# Redesigning an antibody Fv against the protease inhibitor Inh

Target, protease inhibitor Inh from an unclassified Variovorax: MNRMPMLCLIAFTALNCDAQTEALDGAWVAKWNAPNGTGREAKVAIKGEQGTWKMATSRMNREDPCNGNPIPFDVSKSDEGVAFAMSPSKGMAGCGQDYTLKMKKVDDKTMEGSFRDGRTFTVTRQ

Starting antibody, heavy then light variable domain: VH: QVQLVQSGAEVKETGESLNISCKVSGNPSLSAPTSWVRQMPGNGLEWMGRIILLRSDTNYRPSFQGHVTISADKSTSTAYLQWRSLKASDTAMYYCARDPDTEPMEDLPFDIFSIWGQGTMVTVSS VL: EIVMTQSPLTLPVTPGAPASISCRSSQSLVYGNTINVLDWYLQKPGQSPQLLIYLASKRDSGVPDRFSGSGSGTDFTLKISRVEAEDVGVYYCMQSLDNSDFGQGTRLEIK

Nothing here has been tested at the bench: the structures and the effects on binding are all model predictions. Residues are numbered sequentially along each chain, so antibody numbers may differ from standard schemes.

The site on Inh combines three kinds of surface. Strand residues W32, W53, M55, Y99, L101 and F115 form a hydrophobic, largely aromatic patch. Around it lie the basic residues R40, R116 and R119. To one side runs a glycine-rich loop, G94 to Q97, with the acidic E63 and D64 nearby.

In the starting model, the first heavy-chain loop (CDR-H1) lies along the glycine-rich loop, with N27 and L30 hydrogen-bonding to it. The long third loop (CDR-H3) supplies D99, which pairs with R116, and D107, which pairs with R40, while E103 and P104 rest on Y99 and F115. The light chain covers the edge, with Y31 and I35 against P35, and K58 against D117.

## 1. Heavy chain, L to F at position 30

L30 sits in CDR-H1, where it packs against the target's G94 and shares a backbone-to-backbone hydrogen bond with it. The substitution swaps a branched aliphatic side chain for a flat aromatic one. The mutant is predicted to bind about as well as the starting design, which remains the running best. F30 keeps the hydrogen bond and extends its packing to A93. Both side chains are hydrophobic, which probably explains why the exchange is so nearly neutral.

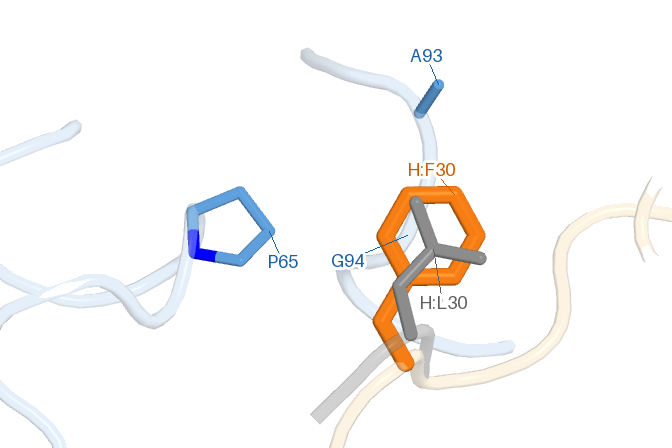
Heavy-chain L to F at position 30, with the old side chain in gray, the new one in orange and target residues P65, A93 and G94 in blue. Dashes in these pictures mark polar contacts in a single prediction; the text follows the consensus of the predictions, so the two can differ.

## 2. Heavy chain, T to P at position 102 and M to P at position 105

Both residues are in CDR-H3. T102 packs on the target's Q97, and M105 has only a marginal contact with R119. Computed binding is essentially unchanged by the pair, and the starting design stays in place. P102 has no lasting contact and P105 only grazes M55, but the neighboring heavy-chain D101 now packs on G96 and hydrogen-bonds to the backbone of Q97. Those new contacts may offset what T102 gave up.

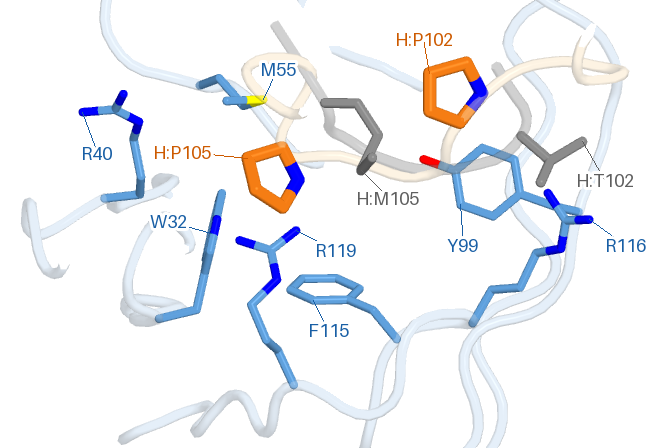
Heavy-chain T to P at position 102 and M to P at position 105, shown near target residues including M55, Y99, F115 and R119.

## 3. Heavy chain, S to G at position 31

S31, in CDR-H1, hydrogen-bonds to the target's D64. Glycine removes the side chain altogether. This mutant is expected to be a weaker binder than the running best, so S31 is retained. The model cannot place G31 reliably. Losing the hydroxyl that could satisfy an acidic partner is the likely cost.

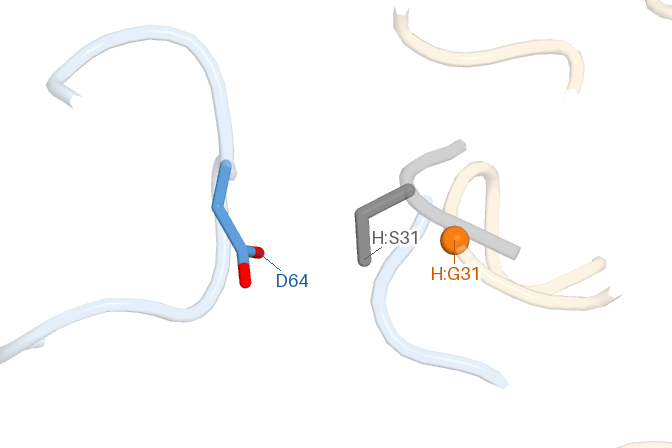
Heavy-chain S to G at position 31, with target residue D64.

## 4. Heavy chain, S to V at position 29

Two residues earlier in the same loop, S29 makes only light contact with G94, C95 and G96 of the target. Valine is similar in size but trades a polar group for a greasy one. Computed binding goes down sharply, and the substitution is dropped. V29 has no dependable position in the model. Such slight starting contacts do not account for so large a drop, though a hydrophobic side chain may suit this polar stretch of the loop poorly.

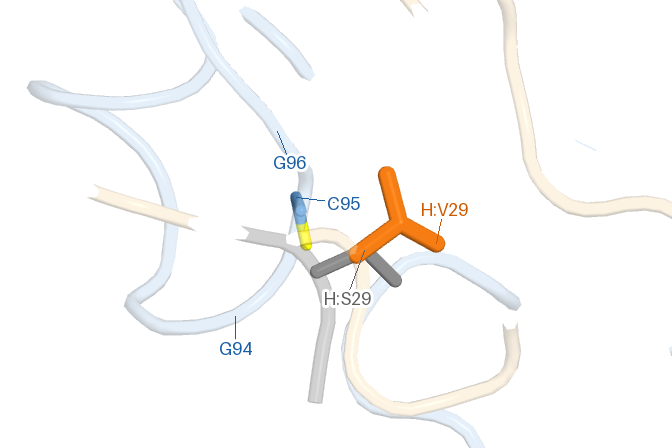
Heavy-chain S to V at position 29, beside target residues G94, C95 and G96.

## 5. Heavy chain, M to W at position 105, with light chain, Y to K at position 54

M105 lies in CDR-H3 and still barely reaches R119. Light-chain Y54, a framework residue, hydrogen-bonds to the backbone of the target's R116. Together the substitutions are predicted to make binding worse, and the starting design is kept. Neither new side chain is placed with confidence. Lysine brings positive charge toward an arginine, which may be unfavorable, but the pair cannot show how much each substitution contributes.

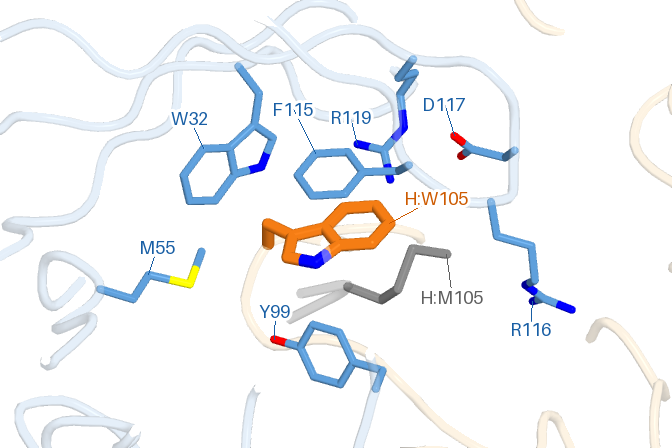
Heavy-chain M to W at position 105, the mutant laid onto the earlier design's pose, near target residues including W32, M55, Y99 and F115.

## 6. Heavy chain, D to W at position 99 and D to H at position 101

Both aspartates belong to CDR-H3. D99 forms a salt bridge with the target's R116, while D101 only skims G96 and Q97. The double mutant comes out level with the running best, which is not replaced. W99 packs on R116 in place of the salt bridge, H101 finds no stable partner, and light-chain Y54 loses its hydrogen bond to the R116 backbone. A large aromatic surface against the arginine probably makes up for some of the missing charge pairing.

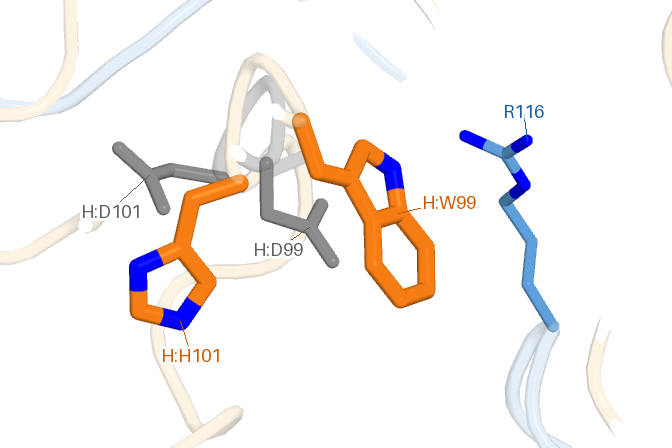
Heavy-chain D to W at position 99 and D to H at position 101, with target residue R116.

## 7. Heavy chain, D to G at position 107

D107, near the far end of CDR-H3, forms a salt bridge with the target's R40. Glycine has no side chain with which to replace it. Even so, predicted binding hardly moves, and the starting design remains the reference. G107 makes no lasting contact, but the adjacent heavy-chain E106 now pairs with R40. This suggests that R40 needs an acidic partner more than it needs one from a particular position.

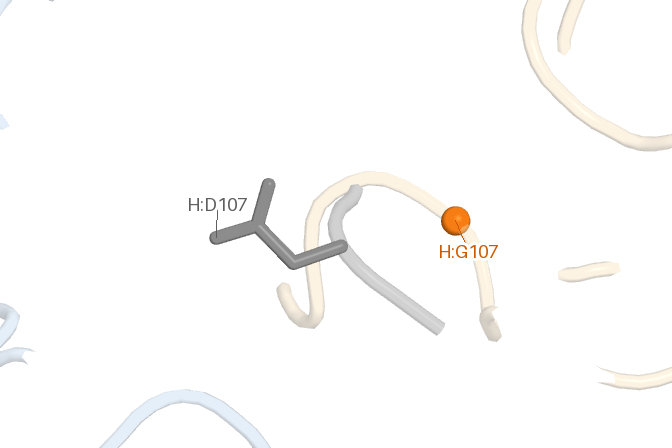
Heavy-chain D to G at position 107, the old binder laid onto the new pose, with no target residue close enough to be drawn.

## 8. Heavy chain, D to E at positions 101 and 107, with light chain, T to I at position 34 and I to A at position 35

In CDR-H3, D101 has slight contact with G96 and Q97, and D107 pairs with R40. In the first light-chain loop (CDR-L1), T34 has no stable contact, while I35 packs on the target's P35. This four-part mutant is expected to be a stronger binder than the starting design and becomes the running best.

E107 preserves the R40 salt bridge, while E101 touches nothing consistently. I34 packs on P35 and R119 as A35 withdraws, so the hydrophobic contact appears to shift by one residue. Elsewhere, M105 gains a backbone hydrogen bond to W32, and E106 packs on F115 and hydrogen-bonds to the R116 backbone. E103 and light-chain Y54 lose their contacts with R116. The improvement belongs to the set; no single substitution can claim it.

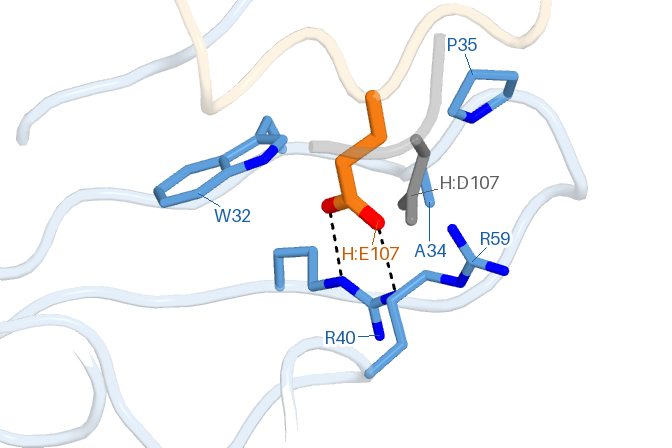
Heavy-chain D to E at position 107, the old binder laid onto the new pose, near target residues including W32, P35 and R40.

## 9. Heavy chain, E to N at position 103

In the new running best, E103 of CDR-H3 packs on the target's Y99. Asparagine is shorter and uncharged but still polar. Here a single substitution is predicted to bind better, and it is carried forward. N103 packs on F115 as well as Y99. A neutral side chain probably rests against this aromatic surface more comfortably than a charged carboxylate.

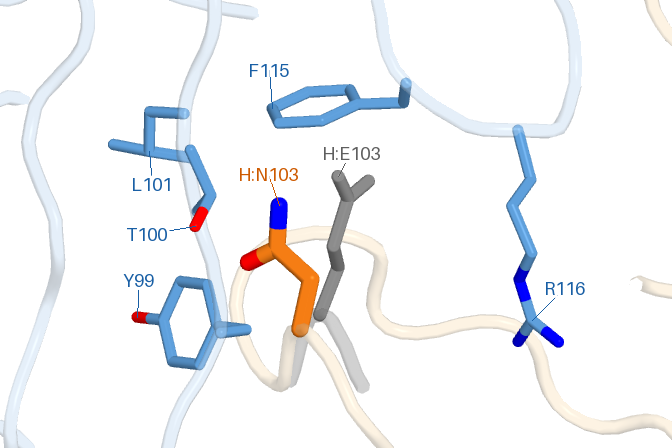
Heavy-chain E to N at position 103, with target residues including Y99, F115 and R116.

## 10. Heavy chain, M to L at position 105, with light chain, A to I at position 35

M105 now sits deep in the hydrophobic patch, packing on W32, W53, M55, Y99, L101 and F115. Light-chain A35 has no steady contact. The pair is expected to be a weaker binder than the running best and is set aside. L105 packs on only W53, L101 and F115, with a backbone hydrogen bond to W32, while I35 just brushes P35 and D117. Heavy-chain N27 also stops packing on G96, and light-chain I34 on R119. Reduced hydrophobic packing is a plausible cause, but the two substitutions are not separated.

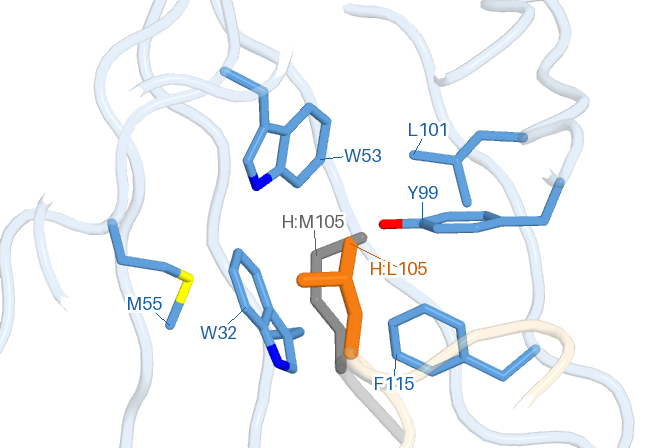
Heavy-chain M to L at position 105, among target residues W32, W53, M55, Y99, L101 and F115.

## 11. Heavy chain, T to P at position 102

This substitution returns, now alone and in the improved background, where T102 touches Q97 and Y99 only lightly. Computed binding stays about where it was, so the running best keeps its threonine. P102 makes the same faint contacts. With so little at stake on either side, near-neutrality is unsurprising.

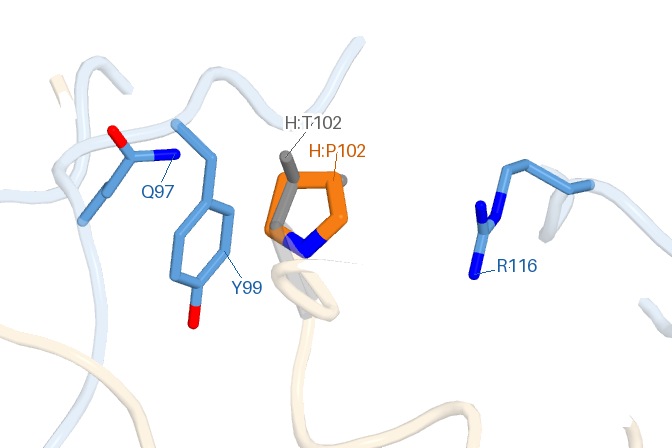
Heavy-chain T to P at position 102, with target residues Q97, Y99 and R116.

## 12. Heavy chain, N to T at position 27, D to H at position 99 and I to K at position 112, with light chain, L to E at position 55

N27 hydrogen-bonds along the glycine-rich loop and packs on G96. D99 pairs with R116, I112 lightly touches that same arginine, and light-chain L55, in CDR-L2, packs on D117. The combined mutant is predicted to bind far worse, and none of its substitutions is retained.

T27 only grazes Q97, while H99 and K112 have no lasting contact. E55 does form a salt bridge with R116, but M105 no longer packs on M55 or Y99, and heavy-chain V2 loses its backbone hydrogen bond to Q97. The broad loss of polar and hydrophobic contacts fits the large drop, without assigning it to one residue.

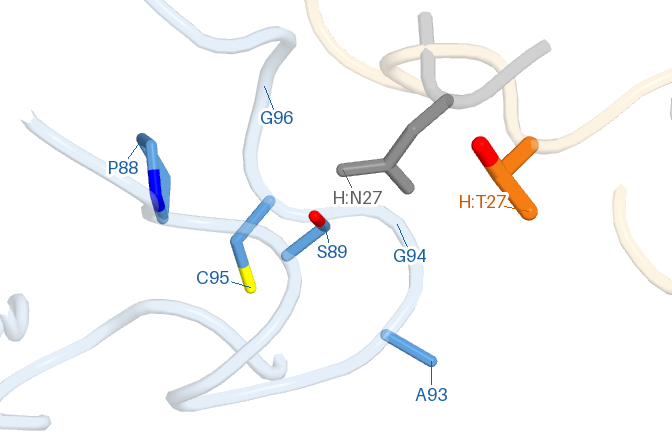
Heavy-chain N to T at position 27, beside target residues including A93, G94, C95 and G96.

## 13. Heavy chain, L to Y at position 54 and M to L at position 105

L54, in CDR-H2, makes slight contact with P65, whereas M105 fills the hydrophobic patch. This double mutant is expected to be a weaker binder, leaving the running best unchanged. Yet Y54 packs on E63, D64 and P65 and hydrogen-bonds to the backbones of E63 and D64. L105 keeps most of the methionine's packing but loses M55. The contacts alone do not explain the result: the gains at position 54 look favorable, but the prediction goes the other way.

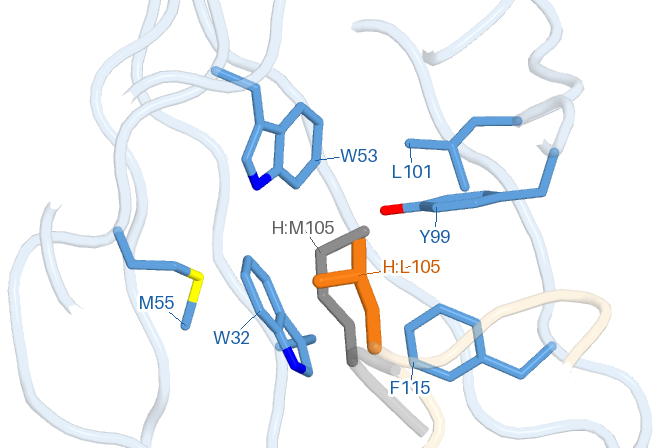
Heavy-chain M to L at position 105, with target residues W32, W53, M55, Y99, L101 and F115.

## 14. Heavy chain, P to R at position 100 and M to L at position 105

P100, early in CDR-H3, barely meets Q97; M105 still occupies the hydrophobic patch. With both substitutions, computed binding goes up, and this mutant becomes the running best. R100 forms a backbone hydrogen bond to Q97. L105 packs on W32, W53, M55, L101 and F115 and adds a backbone hydrogen bond to W32. Heavy-chain L54 now packs on E63 and P109 on P35, although N27 no longer packs on G96. Leucine also appeared in two weaker pairs, so its partner or the combination probably matters here.

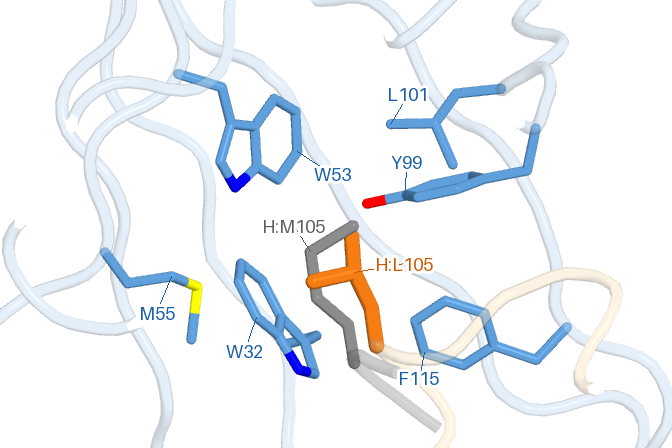
Heavy-chain M to L at position 105, surrounded by target residues W32, W53, M55, Y99, L101 and F115.

## 15. Heavy chain, D to W at position 99, P to I at position 104 and E to D at position 106, with light chain, L to P at position 55

D99 pairs with R116, and P104 packs on Y99. E106 packs on F115 and R116, forms a salt bridge with R116, and hydrogen-bonds to the backbones of R116 and R119. Light-chain L55 packs on D117. The four substitutions together are predicted to bind far worse than the running best and are rejected.

W99 only skims R116, and the shorter D106 loses every R116 contact while keeping F115 and the R119 backbone bond. I104 adds packing on C66 and C95, and P55 still packs on D117. Meanwhile, R100 loses its bond to Q97, L105 its packing on L101, and L108 its packing on D117. Weaker acidic engagement of R116 is a likely contributor, though the set does not isolate it.

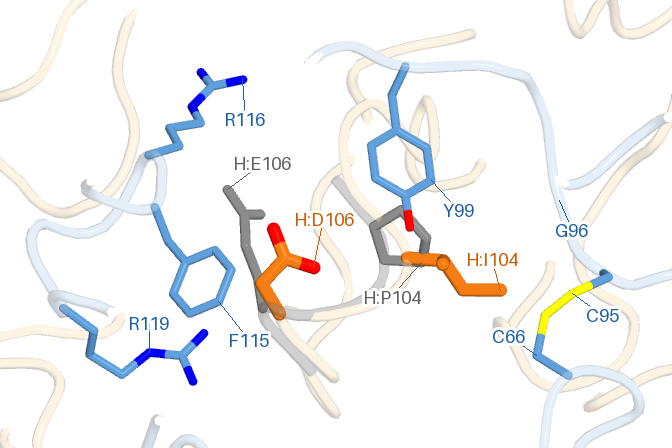
Heavy-chain P to I at position 104 and E to D at position 106, near target residues including C66, C95, Y99, F115 and R116.

## The final design

The overall best is the mutant from trial 14, predicted to bind far better than the starting antibody. It carries R100, E101, N103, L105 and E107 in the heavy chain, and I34 and A35 in the light chain.

Final antibody, heavy then light variable domain: VH: QVQLVQSGAEVKETGESLNISCKVSGNPSLSAPTSWVRQMPGNGLEWMGRIILLRSDTNYRPSFQGHVTISADKSTSTAYLQWRSLKASDTAMYYCARDRETNPLEELPFDIFSIWGQGTMVTVSS VL: EIVMTQSPLTLPVTPGAPASISCRSSQSLVYGNIANVLDWYLQKPGQSPQLLIYLASKRDSGVPDRFSGSGSGTDFTLKISRVEAEDVGVYYCMQSLDNSDFGQGTRLEIK

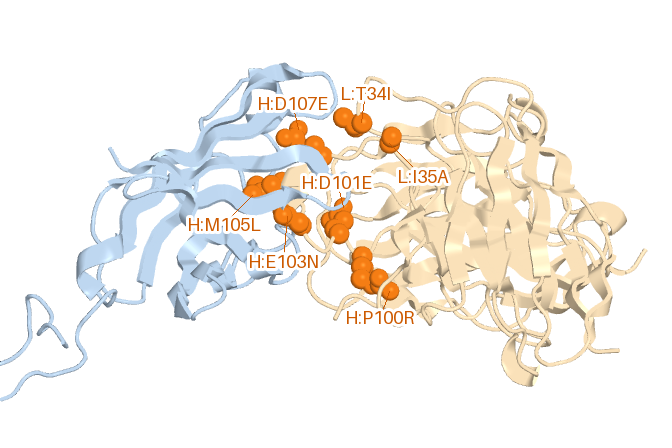
The whole final complex, with the target in pale blue, the binder in pale orange and side chains that differ from the start as orange spheres.

## What this target wants from a binder

The predictions favor a CDR-H3 that combines acidic and hydrophobic side chains. R116 and R40 call for acids: in the final model, D99 and E106 pair with R116, and E107 with R40. No one pairing is proven essential. Tryptophan at position 99 is neutral in one combination and part of a much weaker one in another, and glycine at position 107 is tolerated when E106 can reach R40.

The patch formed by W32, W53, M55, L101 and F115 favors a medium-sized hydrophobic residue at heavy position 105. Methionine and leucine both fill it, but leucine succeeds only alongside R100. Tryptophan appears only in a weaker pair. Beside the patch, position 103 has the clearest lesson, since asparagine improves on glutamate by itself: a small, neutral, polar side chain suits Y99 and F115.

Along the glycine-rich loop, the predictions favor keeping serine at heavy positions 29 and 31, where single substitutions to valine and glycine are costly. N27 also looks worth preserving for its hydrogen bonds, though it was changed only within a larger set. Position 30 accepts leucine or phenylalanine, and position 102 accepts threonine or proline.

On the light chain, isoleucine at position 34 with alanine at 35 belongs to a successful set, but its separate value is unknown. Lysine at position 54, and glutamate or proline at 55, appear only in weaker combinations, so they merit caution rather than a firm ban. Finally, extra contacts are not enough: tyrosine at heavy position 54 gains several in a mutant still predicted to bind worse.